Editing a nanobody against the 4-hydroxyphenylacetate 3-monooxygenase reductase component

The target is the reductase component of 4-hydroxyphenylacetate 3-monooxygenase: MPVLDPKQLAFRNAMAHMTAAVNVITSNGPAGRCGITATAVCSVTDSPPTLMVCVNRNSALNPVFKGNGQLCINVLGGEHEDVARHFAGMTGVAMDQRFGLHPWRDGRQALPVLEDALASLQGRITEVQEIGTHSVMLVELDEISVREQGDSLVYFSRCFHRLQHPCPAA

The starting nanobody, numbered sequentially along its chain, is: DVQLVESGGGVVQPGGSLRLSCVASGYLYDFPQMGWYRQAPGKEREKVAHISRDGATNYADSAKGRFTISRDESKNTVYLQMNSLRPEDTAAYYCRAIDADDFASYWGQGTLVTVSS

Predicted complex (target, then binder):
Amino acid sequence: MPVLDPKQLAFRNAMAHMTAAVNVITSNGPAGRCGITATAVCSVTDSPPTLMVCVNRNSALNPVFKGNGQLCINVLGGEHEDVARHFAGMTGVAMDQRFGLHPWRDGRQALPVLEDALASLQGRITEVQEIGTHSVMLVELDEISVREQGDSLVYFSRCFHRLQHPCPAA
Amino acid sequence: DVQLVESGGGVVQPGGSLRLSCVASGYLYDFPQMGWYRQAPGKEREKVAHISRDGATNYADSAKGRFTISRDESKNTVYLQMNSLRPEDTAAYYCRAIDADDFASYWGQGTLVTVSS
Repeated sequence: MPVLDPKQLAFRNAMAHMTAAVNVITSNGPAGRCGITATAVCSVTDSPPTLMVCVNRNSALNPVFKGNGQLCINVLGGEHEDVARHFAGMTGVAMDQRFGLHPWRDGRQALPVLEDALASLQGRITEVQEIGTHSVMLVELDEISVREQGDSLVYFSRCFHRLQHPCPAA
Repeated sequence: DVQLVESGGGVVQPGGSLRLSCVASGYLYDFPQMGWYRQAPGKEREKVAHISRDGATNYADSAKGRFTISRDESKNTVYLQMNSLRPEDTAAYYCRAIDADDFASYWGQGTLVTVSS
């Protein structure tokens, strides 16, 4: 009868109710080109523009992000559920082939940038803290691009949802 | 804390059958997807089959018609029934599960399948 620690289960269930934007975090550099789907992205400050990303330490891509020292946050629009599924490994498409299925461009230092992302935020990893099962990575942003309009892709109750039309003119 | 443990590998002659099992140790979690990959010596790891939470399956072309993926009612065990085995199926077979909360993949350590006459 193996069961999760009740507190761990309660925490996971609580976090599933915390609706989050869906991102693909990409990198390139000495350790290679990669991308992963992630929701654990949070603004820290705008002085200078800084966010944090949490990456599972058991992910094969954790050392790739650390080795490259840089990444791009690609904020997904409502039309990008397939992109989210590819980079979550749900479709079985090999990593290099995933970048051929949608329009990606080379950003700063050859970072992969999704051309039609709601926003793209390119930066350098300035600090890493190891906390339990995850690395908390602070990222100082060097280049930010924002799309004027679009639906959002969100993750809630462990499902992807399209959040349409954020605010009608009243 | 998730561990995937594969079993059922071994040596079999061409045309034979094997059934692989993978148990997610200590986990009563409903993974959105579990599956099997394989890696032959000198080759890249490749998909063999996936099974989704809702029971939907997807097979690599090399596996279609010969292999069947299934999942037990508790959702923490996945099987690969391999029939009509060929020497080309010789590889280490790895179980994989996707975490629904952070999309990390968990991998087993692999079970060796050898098909030889």

All structures and effects on binding here are computed rather than measured, with each outcome reflecting how a structure prediction model judges the interface.

The first design makes D99Q and D101S in the binder's CDR3 loop, and predicted binding is greatly reduced. Originally, both aspartates form salt bridges with target R12, on a helix, and D101 also pairs with target R158. With neutral replacements, the binder cannot be placed reliably, suggesting that these arginines need an acidic partner.

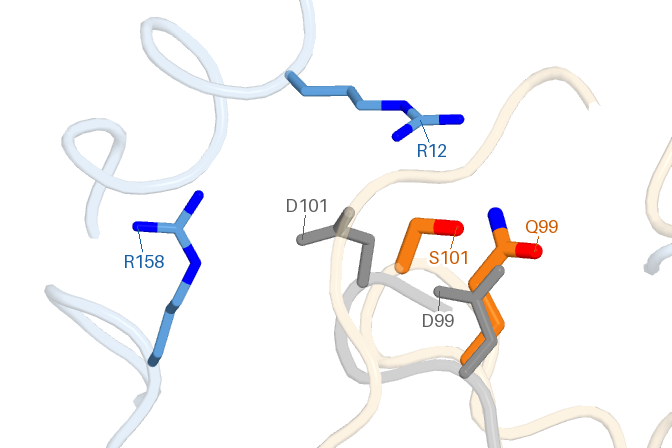
D99Q and D101S beside target R12 and R158, with old side chains gray, new ones orange and target residues blue. In every panel, a dashed line is a polar contact in that particular model; only those that persist from model to model count as bonds in the text.

Next come L28P in CDR1 and D102E and F103S in CDR3. Predicted binding is sharply reduced. Binder L28 has no steady contact, but D102 hydrogen-bonds to target N56 and H134, and F103 nestles among target T37, A88, M90, Y155 and F160. Serine probably cannot fill that largely hydrophobic site, though no dependable pose emerges to separate the edits.

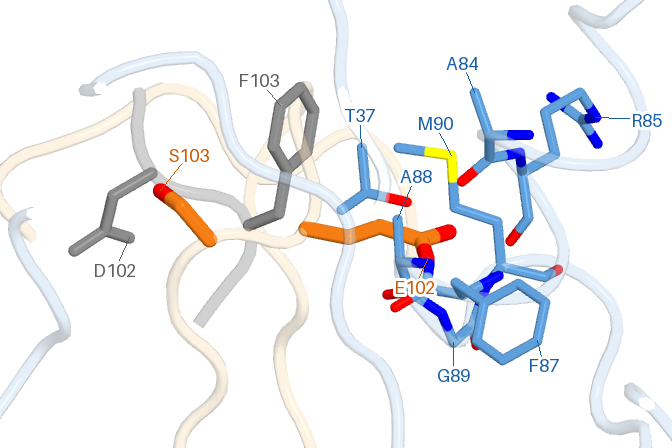
F103S and D102E, overlaid on the earlier pose, near target T37, A88 and M90.

With D101W, D102Y and F103Y, predicted binding is greatly reduced. Bulky aromatics replace the aspartates that hold the target's arginines, N56 and H134, while the binder's packed phenyl ring gains a hydroxyl. Lost charge or crowding could explain why the pose becomes uncertain.

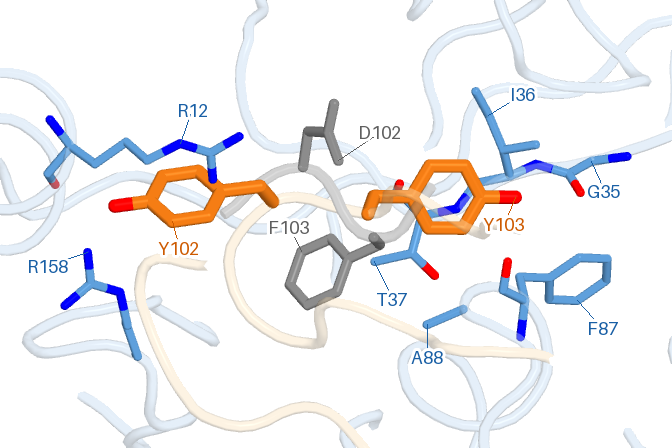
F103Y and D102Y, overlaid on the earlier pose, near target R12, T37 and A88.

Pairing I98N with D102E in CDR3 reduces predicted binding. Binder E102 keeps the aspartate's hydrogen bonds, but polar N98 loses the isoleucine's contact with target M90. The pose shifts, and despite some new packing, binder Q33 and R96 lose their hydrogen bonds to the target backbone at M90 and G89. Losing the hydrophobic isoleucine seems the likelier cause.

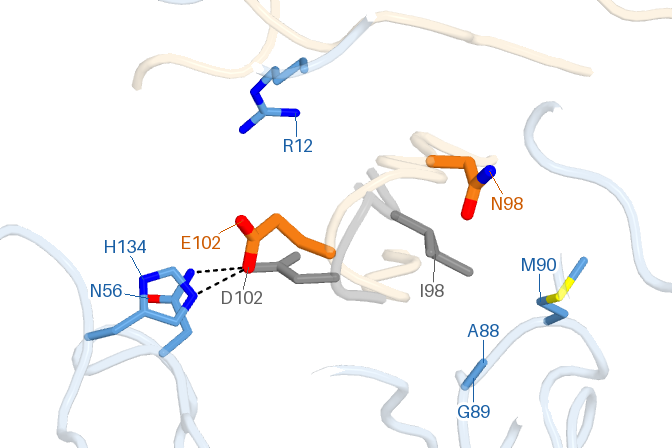
I98N and D102E with target M90, N56 and H134.

The combination of G26E in CDR1 with R96K and A104P in CDR3 leaves predicted binding much reduced, with no trustworthy pose. Beforehand, binder G26 grazes target V3 and L4, R96 bonds to the backbone of target G89, and A104 rests against target N56. Proline may distort CDR3, but its effect is not isolated.

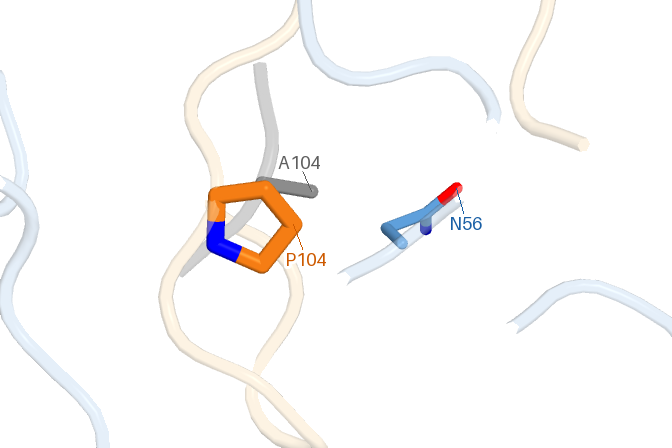
A104P beside target N56.

Another CDR3 design carries R96Y, D101Y and D102I, and predicted binding is greatly reduced. The edits remove side chains that bond to target G89, R12, R158, N56 and H134, and the binder's placement becomes unclear. Large uncharged residues appear to be poor substitutes in this polar network.

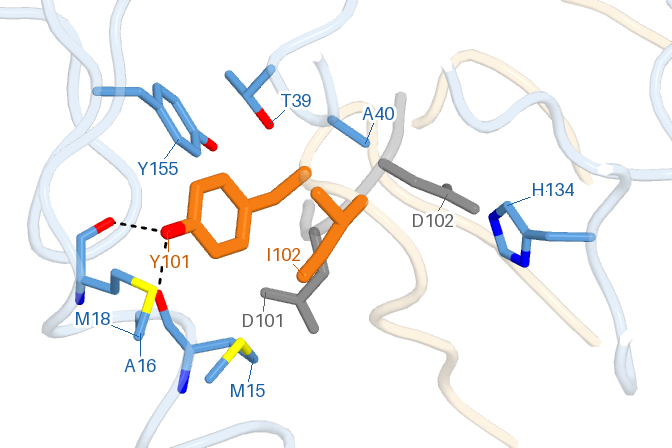
D101Y and D102I near target M15, H134 and Y155.

Y27G in CDR1 and D101E in CDR3 leave predicted binding essentially unchanged. Glycine gives up the tyrosine's contact with target L4. Binder E101 still lies against target R12 and keeps a salt bridge only to R158, so retaining the charge may be enough. The starting sequence remains the best design so far.

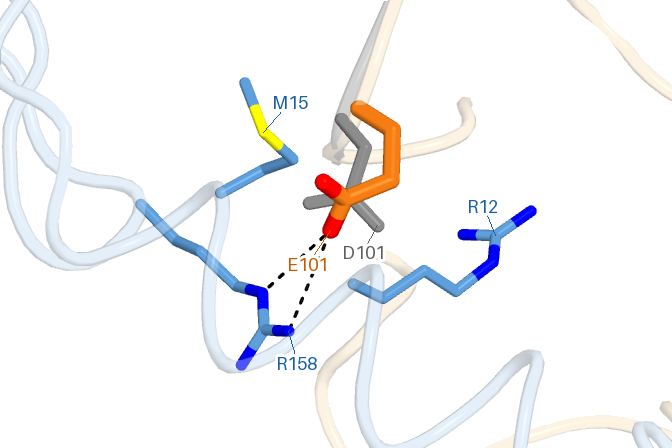
D101E with target R12, M15 and R158.

With Y27I and P32I, both in CDR1, predicted binding is improved. Binder position 27 trades target L4 for R12, and I32 reaches target M90, where proline had no steady contact. Binder F103 loses M90, while binder R53 settles against target R158 despite their like charges. Added hydrophobic packing plausibly explains the gain, and both edits are carried forward.

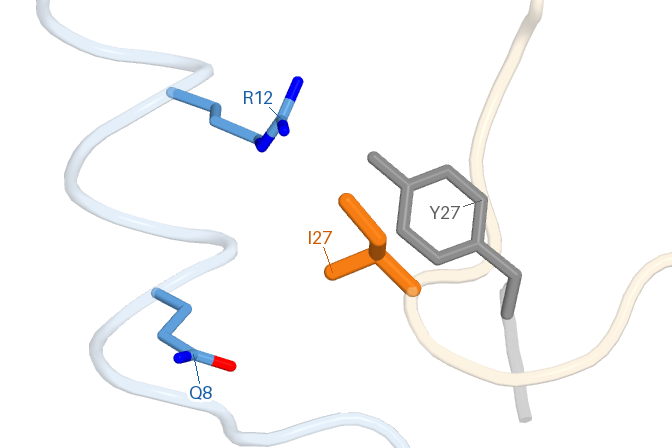
Y27I near target Q8 and R12, with the old binder overlaid on the new pose.

On this background, Y29L in CDR1, R53G in CDR2 and F103W in CDR3 reduce predicted binding. Binder positions 29 and 53 let go of target L9 and R158, respectively, although binder F31 picks up both. Tryptophan keeps the phenylalanine's partners and adds target A38 and T39, yet target M90 loses its packing with binder I32 and its hydrogen bond with Q33. The losses may outweigh the larger ring's extra reach.

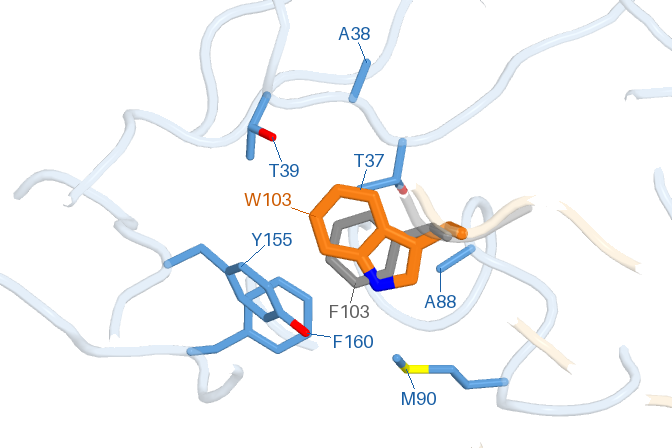
F103W among target T37, A38, T39, A88, Y155 and F160.

The next design combines Q33N in CDR1 with D99R, D101G and S105R in CDR3. Predicted binding is strongly reduced, and no clear pose forms. The edits shorten the side chain bonded to target M90, remove the acids paired with target R12 and R158, and add positive charge. Repulsion from those arginines is a reasonable suspicion.

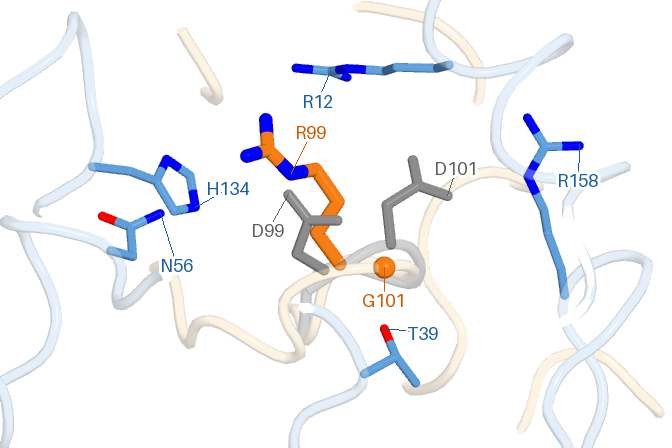
D99R and D101G near target R12 and R158.

For I27M and I32L in CDR1 with D102S and F103N in CDR3, predicted binding is greatly reduced, leaving the pose unresolved. The CDR1 residues stay hydrophobic, so suspicion falls on CDR3. Serine may be too short to reach target N56 and H134, and asparagine too polar for the site by target Y155 and F160.

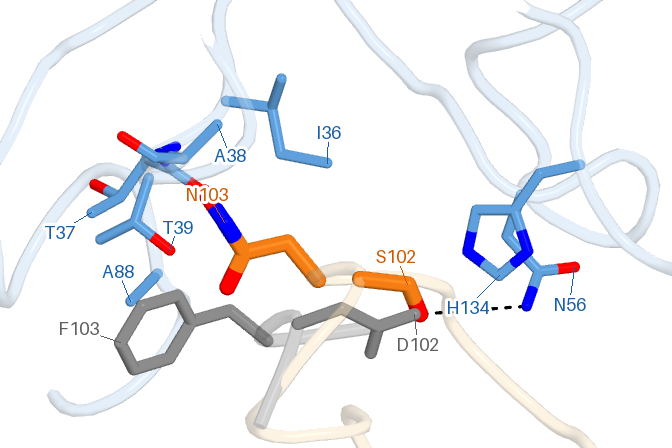
D102S and F103N near target T37, N56, A88 and H134.

Y29P and D30E in CDR1, together with S52E in CDR2, improve predicted binding. Proline gives up the tyrosine's contact with target L9 and only brushes R12. Two previously unengaged binder positions now reach the target: E30 lies against R158, and E52 forms a salt bridge with R85, on a helix. Glutamate's length and charge probably suit these arginines. All three edits join the best design so far.

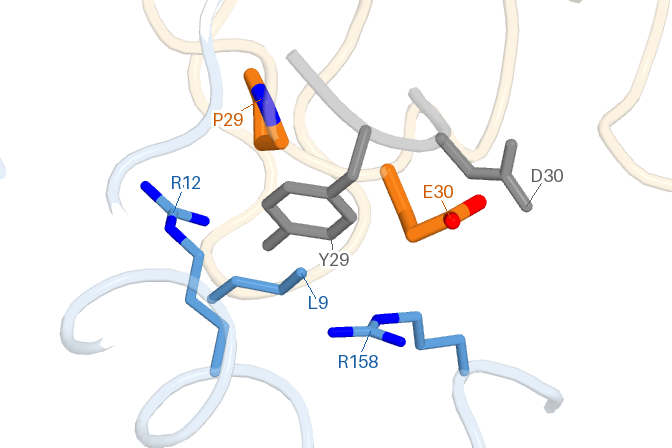
Y29P and D30E with target L9, R12 and R158.

After the CDR3 edits D99E, A104V and S105F, predicted binding is about unchanged. Binder E99 preserves the salt bridge to target R12, V104 meets target N56 more fully than alanine does, and F105 gains contact with target G89. The extra packing brings no evident benefit, and the edits are not kept.

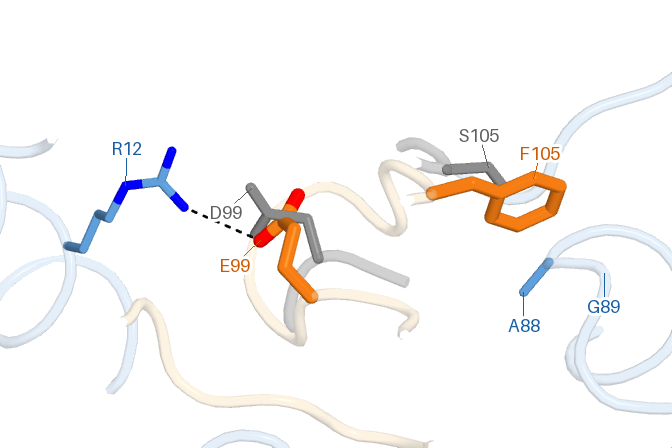
D99E and S105F with target R12, A88 and G89.

A design with L28T and Q33L in CDR1 and D54N in CDR2 leaves predicted binding roughly unchanged. Binder L33 still touches target M90 but cannot make glutamine's hydrogen bond, T28 skims the target's N-terminus, and position 54 remains unengaged. New contacts from binder V2 and I27 to target M1 and L4 may offset lost hydrogen bonds. These edits are set aside.

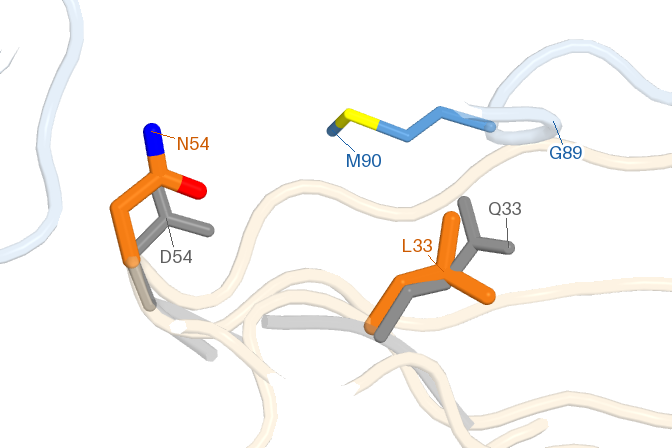
Q33L and D54N with target G89 and M90.

Combining L28T and F31I in CDR1 with R96T and A104V in CDR3 improves predicted binding. Where binder L28 grazed target L4, T28 lies against target M1, which I31 also brushes. Binder D1 and V2 engage the same terminus, with a backbone hydrogen bond between V2 and target M1, and V104 sits more fully against target N56. These gains apparently outweigh the hydrogen bonds lost from binder positions 96, 50 and 102 to target G89, M90 and H134. L28T and A104V each appeared in designs with no net change, so neither can take the credit alone. All four edits are kept.

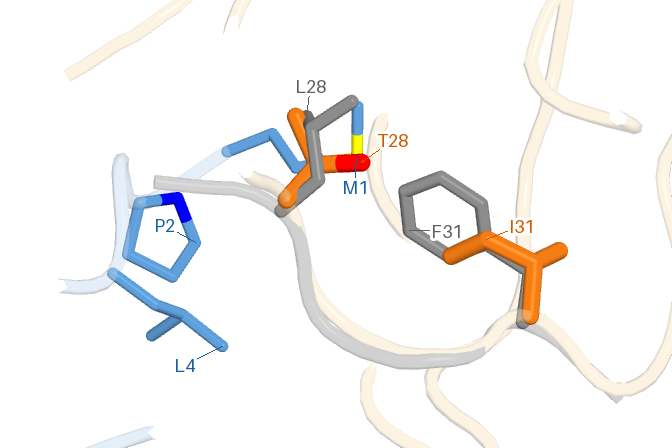
L28T and F31I with target M1, P2 and L4.

The best design overall carries Y27I, L28T, Y29P, D30E, F31I, P32I, S52E, R96T and A104V. Its modelled interface is confident, and predicted binding is greatly improved over the start. Its sequence is: DVQLVESGGGVVQPGGSLRLSCVASGITPEIIQMGWYRQAPGKEREKVAHIERDGATNYADSAKGRFTISRDESKNTVYLQMNSLRPEDTAAYYCTAIDADDFVSYWGQGTLVTVSS

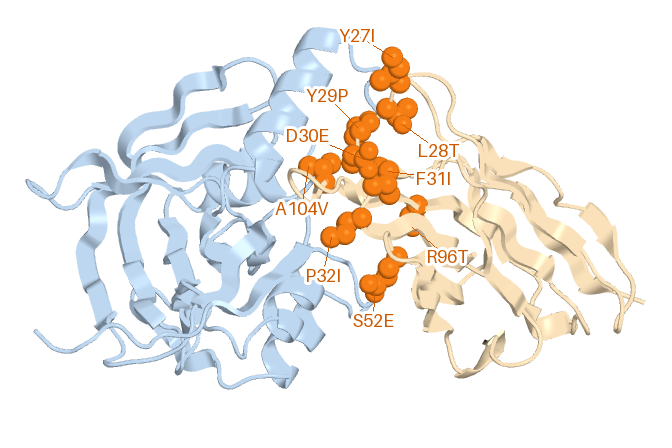
The final complex, with the target pale blue, the binder pale orange and side chains that differ from the start as orange spheres.

The predictions favor a binder that meets this target's arginines with acids: binder positions 99 and 101 for target R12 and R158, with glutamates at 30 and 52 reaching target R158 and R85. They also favor keeping binder D102 against target N56, and F103 among target T37, A88, Y155 and F160. Around that core, hydrophobic I32 and I98 cover target M90, while the binder's first residues and positions 27 to 29 hold the target's N-terminus through packing and backbone hydrogen bonds.

Glutamate appears tolerated at binder 99 or 101, and the hydrogen bonds from Q33 and R96 seem dispensable. The changes to avoid are removing the CDR3 acids, adding positive charge near the target's arginines, and putting small polar residues at 98 or 103. Designs with larger rings at 103 also fare worse. Because every design changes several residues, each of these preferences remains an inference.